# Editing a nanobody against the toxin CcdB

The target is the toxin CcdB from a Geminicoccaceae bacterium, and the binder is a 112-residue nanobody. All structures and outcomes here come from computation, not experiment.

Target sequence: MKQFDIVRYESTFGLVIESDLIPKERWVLVAPLIRNLPRAGALNPVIPVAGIDHVLHIRSMASVRRDALEDTGENVIDSRDAVIRAVDFLICGI

Starting nanobody: EVQLVESGGGLVQAGGSLRLSCVASGIDYELLGMAWYRQPPGNERDWVATIEVFSRSYADSVKGRFTVSRDNAKNTLYLQMNSLEPEDTATYYCWDEYNKIWGQGTLVTVSS

The two are predicted to dock like this:
């Protein structure tokens, strides 16, 4: 499980946020990916998942048990800048 | 417009089970946070259970007896209530944290 991997928690997609420099043993920091969420922007960027737009809700990121997450095999490294900007905006206000 | 409709309430004997449903309409996205509340006759609304994207939490009084779940394909929130007690008698409401709206409620009566 690597940074920017798309994972599934039950019926919802999530994006792995934490750096690959941090061992992902029991807990993984994940933010939800929600279809058709009405408010998108820099804090909540649009991320394509298998070609379908989802909104990353960065404020709802949480540490999730690794054994509750299912790998989808998809990674969205191309969305890195948008994701990092959302994290910076939430944490630093920039 | 977003609306929440609860169903599944009714009369049940103590020790019995019920499954409540809350169907969200007017939206085609997964809800970020939903909850069940209940209002016993003559009392205020009390929190029962919350479902977040990655977590579930319960009031101490229902822990181990109630289970919250959802089916995102149907935009439906469920409350499975087992080992019901007369003290569980209340009108049960669902709450949409994202849109800040209440459902209209479904009455559950537990008889001894």
């Amino acid at each position: 499980m690597k940074q920017f991997d798309i994972v599934r928690y039950e019926s919802t997609f999530g994006l792995v946020i934490e750096s690959d420099l941090i061992p992902k043993e029991r807990w993984v920091l994940v933010a939800p990916l929600i279809r058709n969420l009405p408010r998108a922007g820099a804090l909540n960027p649009v991320i394509p998942v298998a070609g379908i737009d989802h909104v990353l809700h960065i404020r709802s990121m949480a540490s999730v048990r690794r054994d509750a997450l299912e790998d989808t095999g998809e990674n969205v490294i191309d969305s890195r800048d948008a994701v990092i900007r959302a994290v910076d905006f939430l944490i630093c206000g920039i | 417009e977003v609306q929440l409709v609860e169903s599944g309430g009714g009369l049940v004997q103590a020790g019995g089970s019920l499954r409540l449903s809350c169907v969200a309409s007017g939206i085609d996205y997964e809800l970020l946070g939903m909850a069940w509340y209940r209002q016993p006759p003559g009392n205020e609304r009390d929190w029962v259970a919350t479902i977040e994207v990655f977590s579930r939490s319960y009031a101490d009084s229902v822990k181990g007896r109630f289970t919250v779940s959802r089916d995102n394909a149907k935009n439906t929130l469920y409350l499975q209530m087992n080992s019901l007690e007369p003290e569980d008698t209340a009108t049960y409401y669902c709450w949409d944290e994202y849109n800040k709206i209440w459902g209209q409620g479904t009455l559950v009566t537990v008889s001894s």

The site combines strands, including target Tyr9, Thr12, Val30 to Arg35 and Val64, with loops, including Asn36 to Arg39 and His57. Numbering runs sequentially along each chain and follows no antibody scheme.

Initially, the binder's CDR1 loop lies along target Ile34 to Pro38, CDR2 covers the largely hydrophobic patch around target Pro32, and CDR3 reaches target Leu37 and Pro38. Framework Asn72 hydrogen-bonds to target Ser11 and Thr12. Every edit is in the binder, and each variant is compared with its parent, the best design so far.

## 1. Positions 54 and 56

The Phe54→Val, Arg56→Lys variant is predicted to bind better than the parent. Agree or disagree?

Disagree; it is predicted to bind far worse, with no reliable placement on the target. In the parent's CDR2, Phe54 nestles among target Tyr9, Val30, Ala31, Pro32 and Val64, while Arg56 forms a salt bridge with target Glu10. Lysine keeps the charge, but valine has much less reach than the ring, so underfilling the hydrophobic patch is the likelier cause.

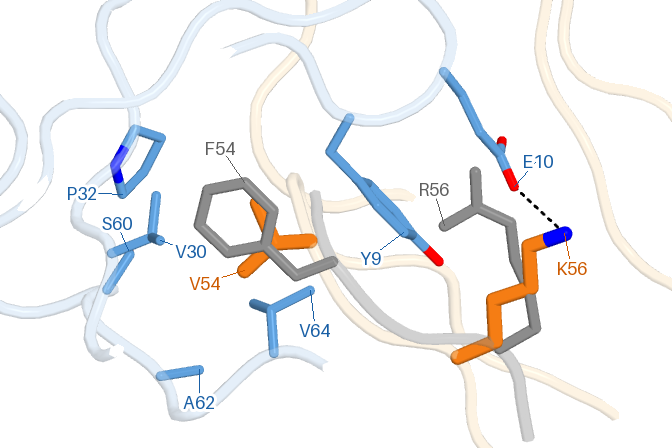
Phe54→Val and Arg56→Lys near target Tyr9, Glu10, Val30, Pro32 and Val64, with old side chains gray, new ones orange and target residues blue. Here and below, any dashes link polar atoms that lie close in one sampled model; the discussion ignores those that don't recur across predictions.

## 2. Positions 29 and 53

Do Tyr29→His and Val53→Ile make the binder less effective in the prediction?

Yes, less effective. Tyr29 in CDR1 spans target Asn36, Leu37 and Pro38, whereas the smaller histidine reaches only Leu37. In CDR2, isoleucine keeps valine's contact with target Pro32 but loses Thr12. Binder Leu32 also slips off target Leu37. Either edit could account for the looser fit.

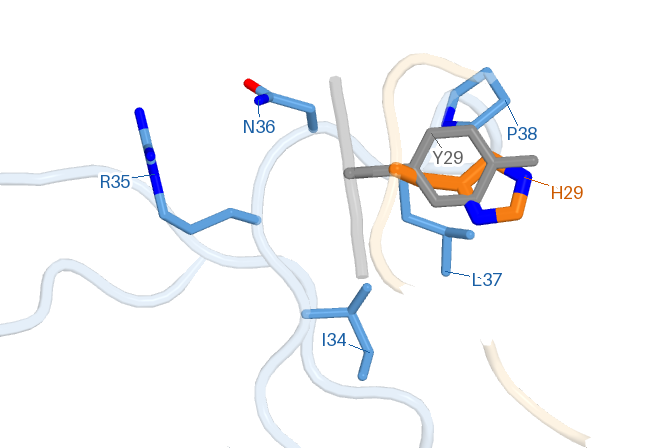
Tyr29→His beside target Asn36, Leu37 and Pro38.

## 3. Positions 29, 32 and 56

Would Tyr29→Met, Leu32→Lys and Arg56→Trp be expected to make binding worse or better?

Far worse, and the model finds no convincing complex. The edits remove the ring at 29 and the salt bridge to target Glu10, and put a charge where Leu32 in CDR1 meets target Ile34, Leu37 and His57. Lysine plausibly suits that greasy surface poorly, though the effects cannot be separated.

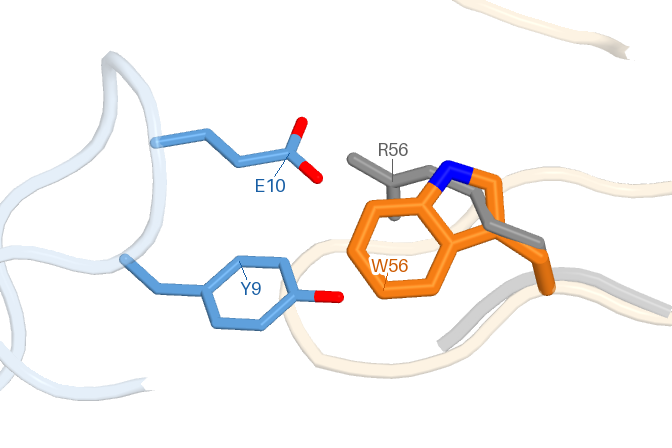
Arg56→Trp near target Tyr9 and Glu10, with the variant laid onto the parent's pose.

## 4. Positions 33 and 55

Compare the Gly33→Ser, Ser55→Arg variant with the parent: which is predicted to bind more tightly?

Neither; they look equivalent. Position 33 in CDR1 makes no lasting contact as glycine or serine, and position 55 in CDR2 only grazes target Tyr9 as serine or arginine. Neither new side chain finds a firm partner.

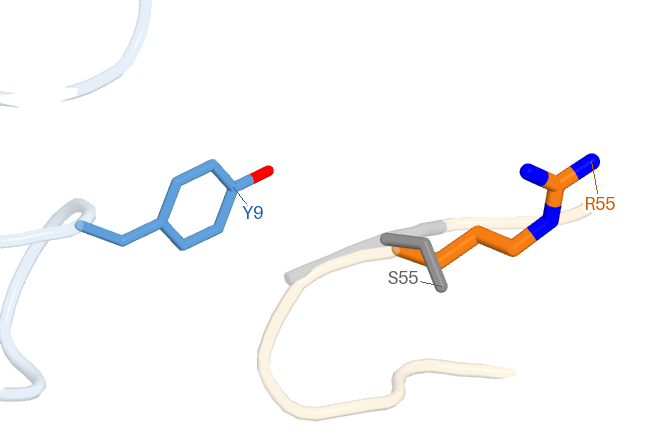
Ser55→Arg beside target Tyr9.

## 5. Positions 28 and 56

The Asp28→His, Arg56→Phe variant should outdo the parent in predicted binding. Agree or disagree?

Disagree; it is modelled to bind worse. Asp28 in CDR1 hydrogen-bonds to target Asn36 through both backbone and side chain, and histidine keeps only the backbone bond. Phe56 gives up the salt bridge to target Glu10 and gains nothing. Which change matters is unresolved.

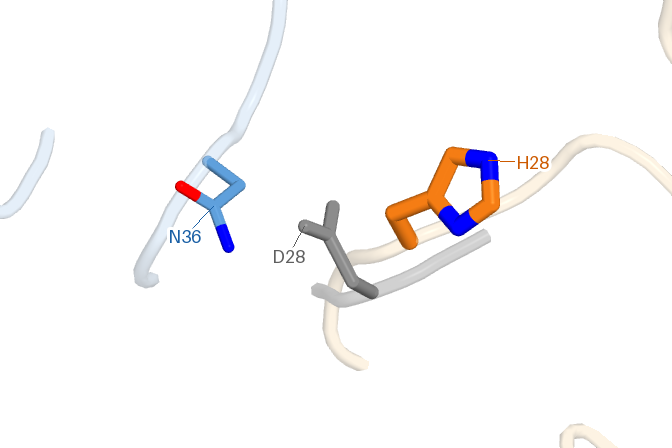
Asp28→His beside target Asn36.

## 6. Position 55

Does Ser55→Asn weaken predicted binding?

No; the variant is about equally effective. Serine's faint touch on target Tyr9 disappears, and asparagine makes no stable contact. Together with the arginine result, this suggests a tolerant position at the rim.

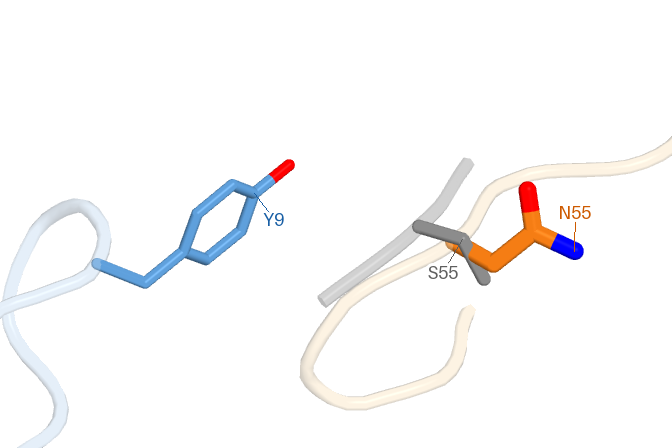
Ser55→Asn near target Tyr9.

## 7. Position 33

Hypothetically, would Gly33→Ser alone make modelled binding worse or better?

Neither. Serine, like glycine, appears too short to engage the target. Binder Tyr29, Leu32 and Val53 lose contact with target Asn36, Leu37 and Thr12, respectively, so not every lost contact carries a visible cost.

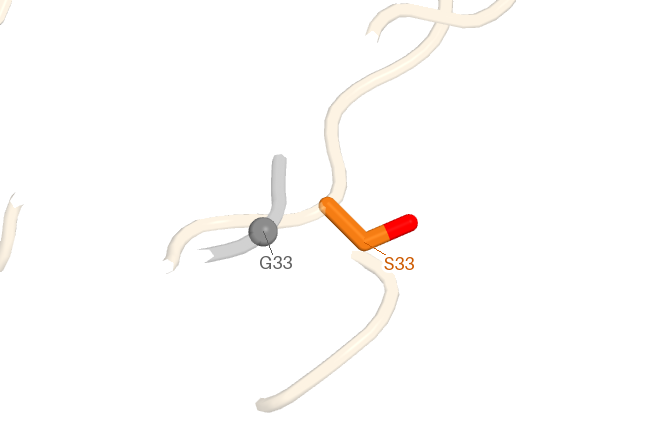
Gly33→Ser, with no target residue close enough to draw.

## 8. Positions 32 and 33

Which has the tighter predicted binding, the Leu32→Phe, Gly33→Arg variant or the parent?

The variant, which becomes the new parent. Phenylalanine meets the same target residues as leucine, Ile34, Leu37 and His57, with a broader surface. Arginine is long enough to hydrogen-bond to target Ser60.

Nearby, binder Glu30 now lies against target Arg35 and bonds to its backbone through both its own backbone and its side chain, although Tyr29 leaves target Leu37. The pair seems to seat CDR1 better, and the credit goes to the edits jointly.

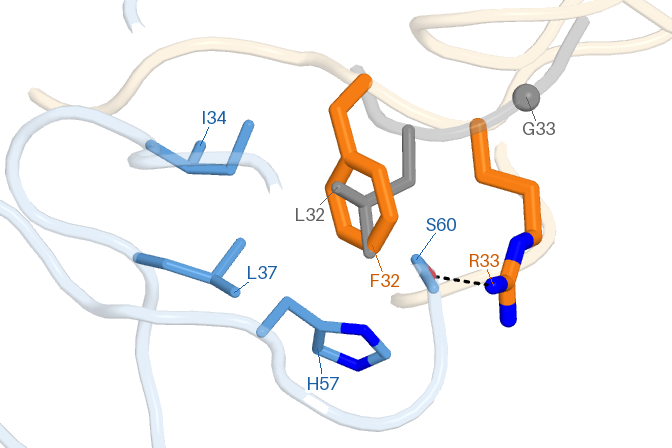
Leu32→Phe and Gly33→Arg with target Ile34, Leu37, His57 and Ser60.

## 9. Positions 28, 56 and 98

The variant with Asp28→Val, Arg56→Ser and Tyr98→Gly is a better predicted binder than the parent. Agree or disagree?

Disagree; its computed binding is far worse, and the binder shifts. Tyr98 in CDR3 lies across target Leu37, Pro38 and Arg39 and hydrogen-bonds to the latter two. Glycine keeps none of this. Val28 loses the backbone bonds to target Arg35 and Asn36, Ser56 loses target Glu10, and binder Glu30 loses bonds to target Thr12 and Arg35. Removing the tyrosine is a strong suspect, but it is not tested alone.

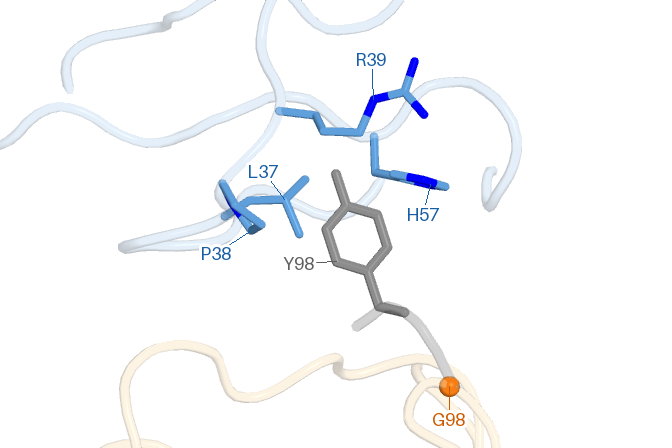
Tyr98→Gly beside target Leu37, Pro38, Arg39 and His57.

## 10. Position 56

Is Arg56→Thr expected to render the binder less effective?

No, more effective, and the edit is carried forward. Threonine gives up the salt bridge to target Glu10 without making a new contact, and binder Asn72 loses its bond to target Ser11. The contacts do not explain the gain. They do show that this salt bridge is dispensable here, so its loss is a doubtful explanation for earlier setbacks.

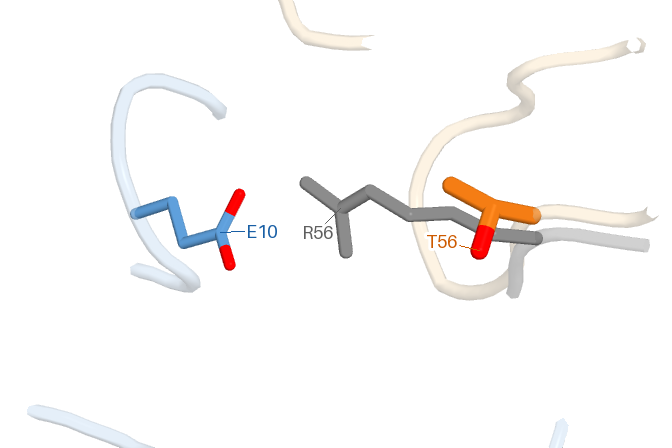
Arg56→Thr near target Glu10.

## 11. Position 32

Would Phe32→Val make predicted binding worse or better?

Far worse; no dependable binding arrangement emerges. This single edit shows how much rests on position 32. Valine is hydrophobic too, but probably too short to span target Ile34, Leu37 and His57 as the ring does.

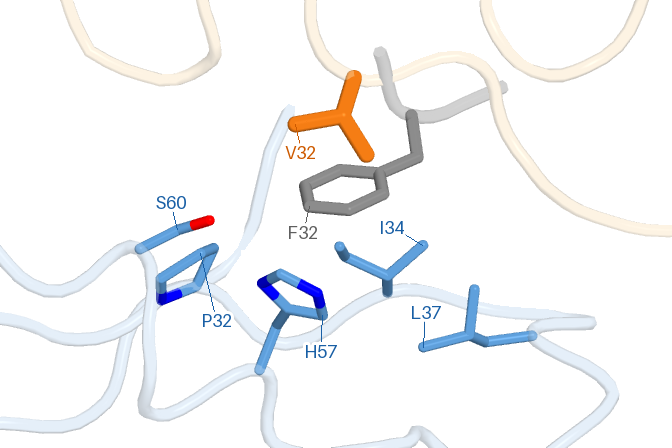
Phe32→Val among target Ile34, Leu37 and His57.

## 12. Positions 32 and 33

Set the Phe32→Leu, Arg33→Lys variant against the parent: which is modelled to bind more tightly?

The parent, by a wide margin. Leucine still touches target Ile34, Leu37 and His57, but lysine misses arginine's bond to target Ser60, so positive charge alone seems insufficient. Binder Tyr29 regains target Leu37, while Glu30 loses its bonds to target Thr12 and Arg35, suggesting that the loop sits differently.

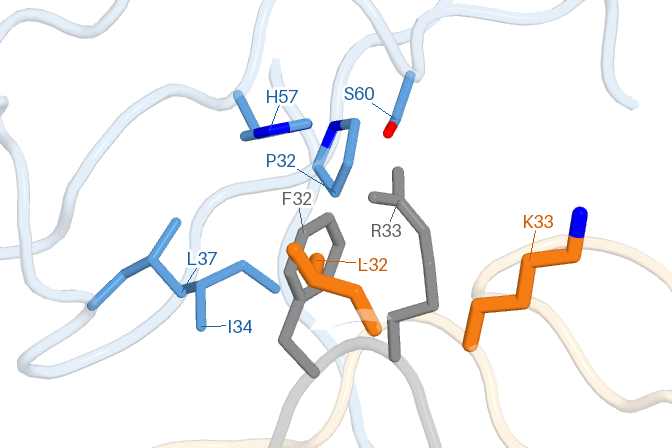
Phe32→Leu and Arg33→Lys with target Ile34, Leu37, His57 and Ser60.

## 13. Position 31

The Leu31→Ile variant is predicted to be a better binder than the parent. Agree or disagree?

Disagree; it comes out worse. Leucine only brushes target Ile34, and isoleucine makes no lasting contact. Yet binder Tyr29 loses target Asn36 and Pro38, and Glu30 loses target Thr12. Branching closer to the backbone may reshape CDR1 and displace these neighbours.

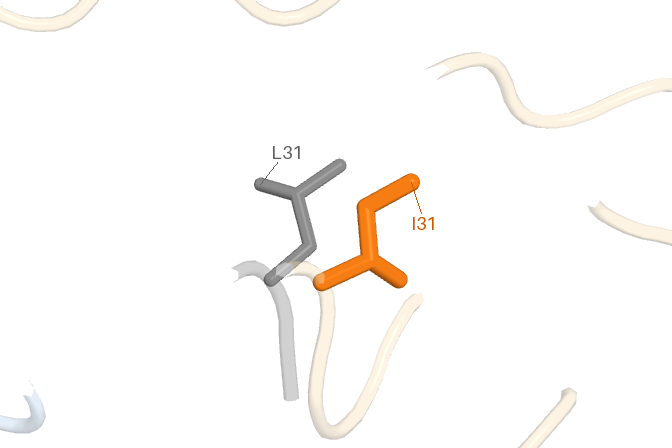
Leu31→Ile, with no target residue near enough to show.

## 14. Position 53

Does Val53→Leu make the binder less effective in the model?

Yes, far less effective, with no trustworthy fit to the target. Valine sits against target Thr12 and Pro32, where a longer side chain may lack room. That reading also fits the earlier isoleucine variant, although it carried a second edit.

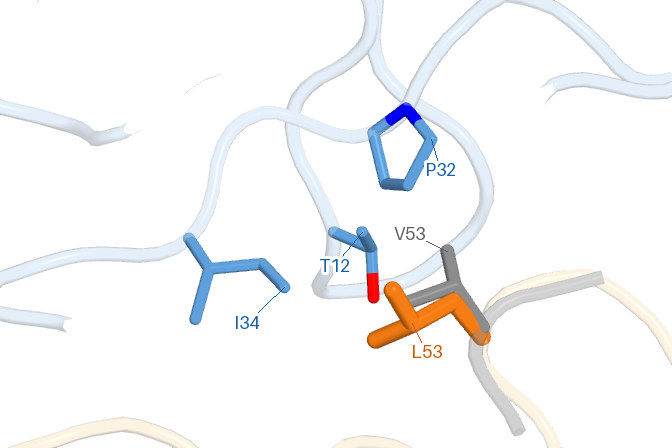
Val53→Leu beside target Thr12, Pro32 and Ile34.

## 15. Positions 28 and 33

Hypothetically, would Asp28→Gln and Arg33→Tyr leave predicted binding worse or better?

Far worse. Gln28 preserves the backbone bond to target Asn36, but Tyr33 cannot reproduce the bond to target Ser60. Binder Tyr29 picks up target Leu37, while Glu30 loses contacts with target Thr12, Ile34 and Arg35. The resemblance to the Lys33 variant points to the missing arginine, though neither variant isolates it.

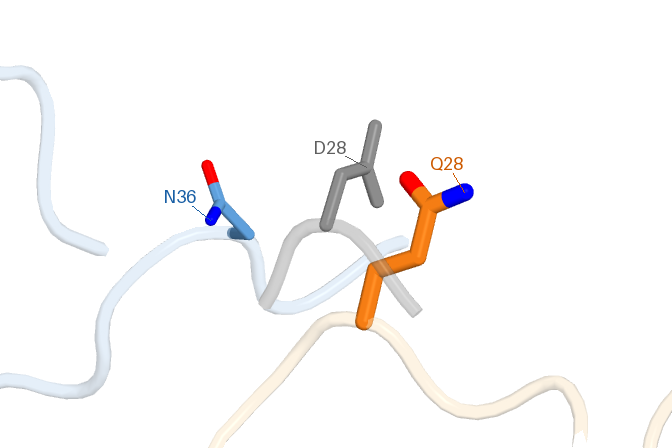
Asp28→Gln beside target Asn36.

## 16. Positions 28 and 29

Between the Asp28→Trp, Tyr29→Asn variant and the parent, which is expected to bind more tightly?

The parent, by far. Trp28 loses the backbone bond to target Asn36. Asn29 gives up tyrosine's hold on target Asn36 and Pro38, merely skimming Ile34 and Leu37.

The binder moves, and Glu30 loses its bonds to target Thr12 and Arg35. New contacts from binder Leu31 to target Ile34 and His57, and from binder Arg70 to target Ser11, evidently do not compensate.

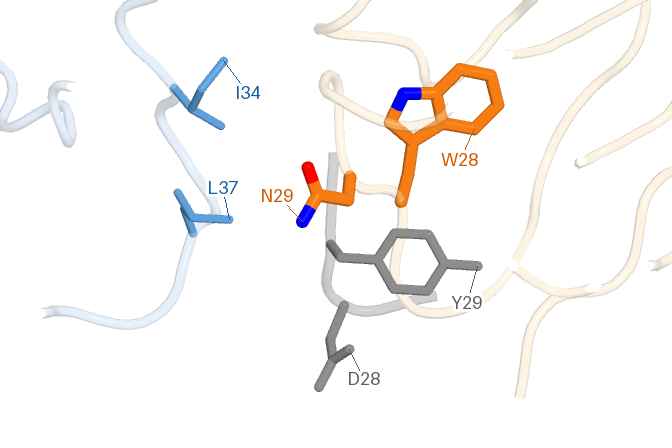
Tyr29→Asn and Asp28→Trp near target Ile34 and Leu37, with the old binder laid onto the new pose.

## 17. Positions 32, 52 and 97

The variant with Phe32→Leu, Glu52→Arg and Glu97→Asp beats the parent in predicted binding. Agree or disagree?

Disagree; it is predicted to bind worse. Leucine keeps phenylalanine's partners, position 52 in CDR2 loses a marginal touch on target Ser60, and position 97 in CDR3 stays out of contact.

Binder Asp28, Tyr29 and Phe54 gain contacts with target Asn36, Leu37 and Tyr9, respectively, but Glu30 lets go of target Arg35. This happens with Arg33 still present, hinting that Phe32 helps hold that pairing.

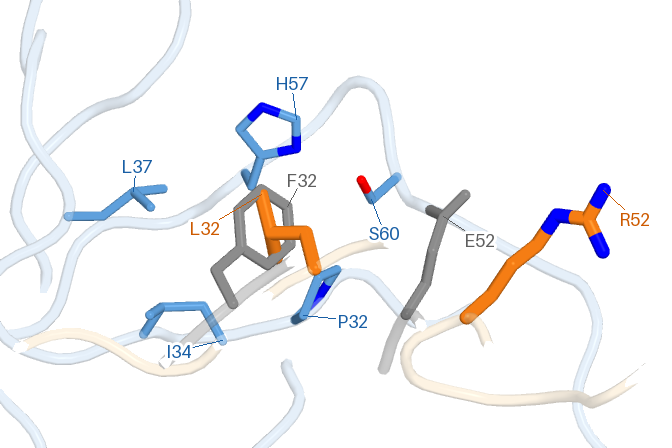
Phe32→Leu and Glu52→Arg with target Ile34, Leu37, His57 and Ser60.

## 18. Positions 28, 30 and 55

Do Asp28→Asn, Glu30→Gln and Ser55→Asn reduce the binder's predicted effectiveness?

No, they increase it, and all three are kept. Asn28 retains the backbone bond to target Asn36. Gln30 keeps the bond to target Thr12, the contacts with Ile34 and Arg35, and the backbone pairing with Arg35, though its side chain no longer bonds to that backbone. Asn55 makes no lasting contact, and binder Asn72 regains target Ser11.

The amides remove negative charge while preserving shape, which may ease burial at the interface. Since Ser55→Asn made little difference in an earlier parent, the CDR1 edits are the likelier contributors.

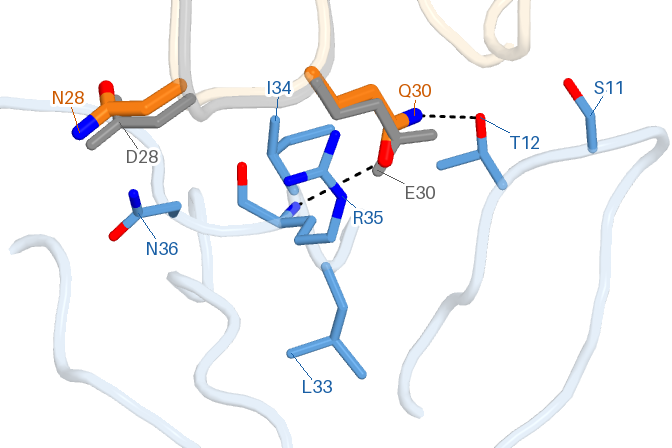
Glu30→Gln and Asp28→Asn with target Ser11, Thr12, Ile34, Arg35 and Asn36.

## What the predictions favor

The last variant is the best overall, predicted to bind far better than the start and with a confidently modelled interface. It carries Asp28→Asn, Glu30→Gln, Leu32→Phe, Gly33→Arg, Ser55→Asn and Arg56→Thr.

Final nanobody: EVQLVESGGGLVQAGGSLRLSCVASGINYQLFRMAWYRQPPGNERDWVATIEVFNTSYADSVKGRFTVSRDNAKNTLYLQMNSLEPEDTATYYCWDEYNKIWGQGTLVTVSS

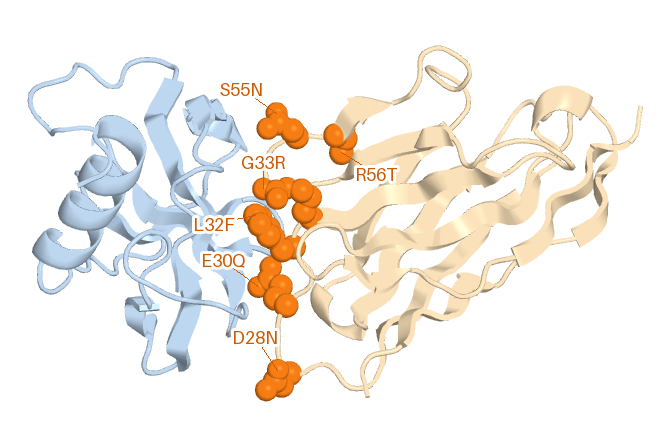
The final complex, with the target pale blue, the binder pale orange and side chains that differ from the start as orange spheres.

The predictions favor aromatic side chains on the target's hydrophobic surfaces: Phe32 against target Ile34, Leu37 and His57, and Phe54 in the patch around target Tyr9, Val30, Pro32, Ala62 and Val64. Tyr29 and Tyr98 cover the target loop around Pro38, with binder Asn99 bonding to target Arg39. Position 53 prefers compact valine.

Among polar contacts, they favor Arg33 reaching target Ser60, Asn72 meeting target Ser11 and Thr12, and the amides Asn28 and Gln30, whose backbones bond to target Asn36 and Arg35. Position 55 is permissive, and threonine at 56 does better than arginine despite losing the salt bridge.

The changes to avoid are valine at 32, leucine at 53 and isoleucine at 31. On the evidence of combined edits, the predictions also discourage replacing Arg33 or shrinking the rings at 29, 54 and 98, especially where doing so pulls CDR1 away from the target's backbone at Arg35.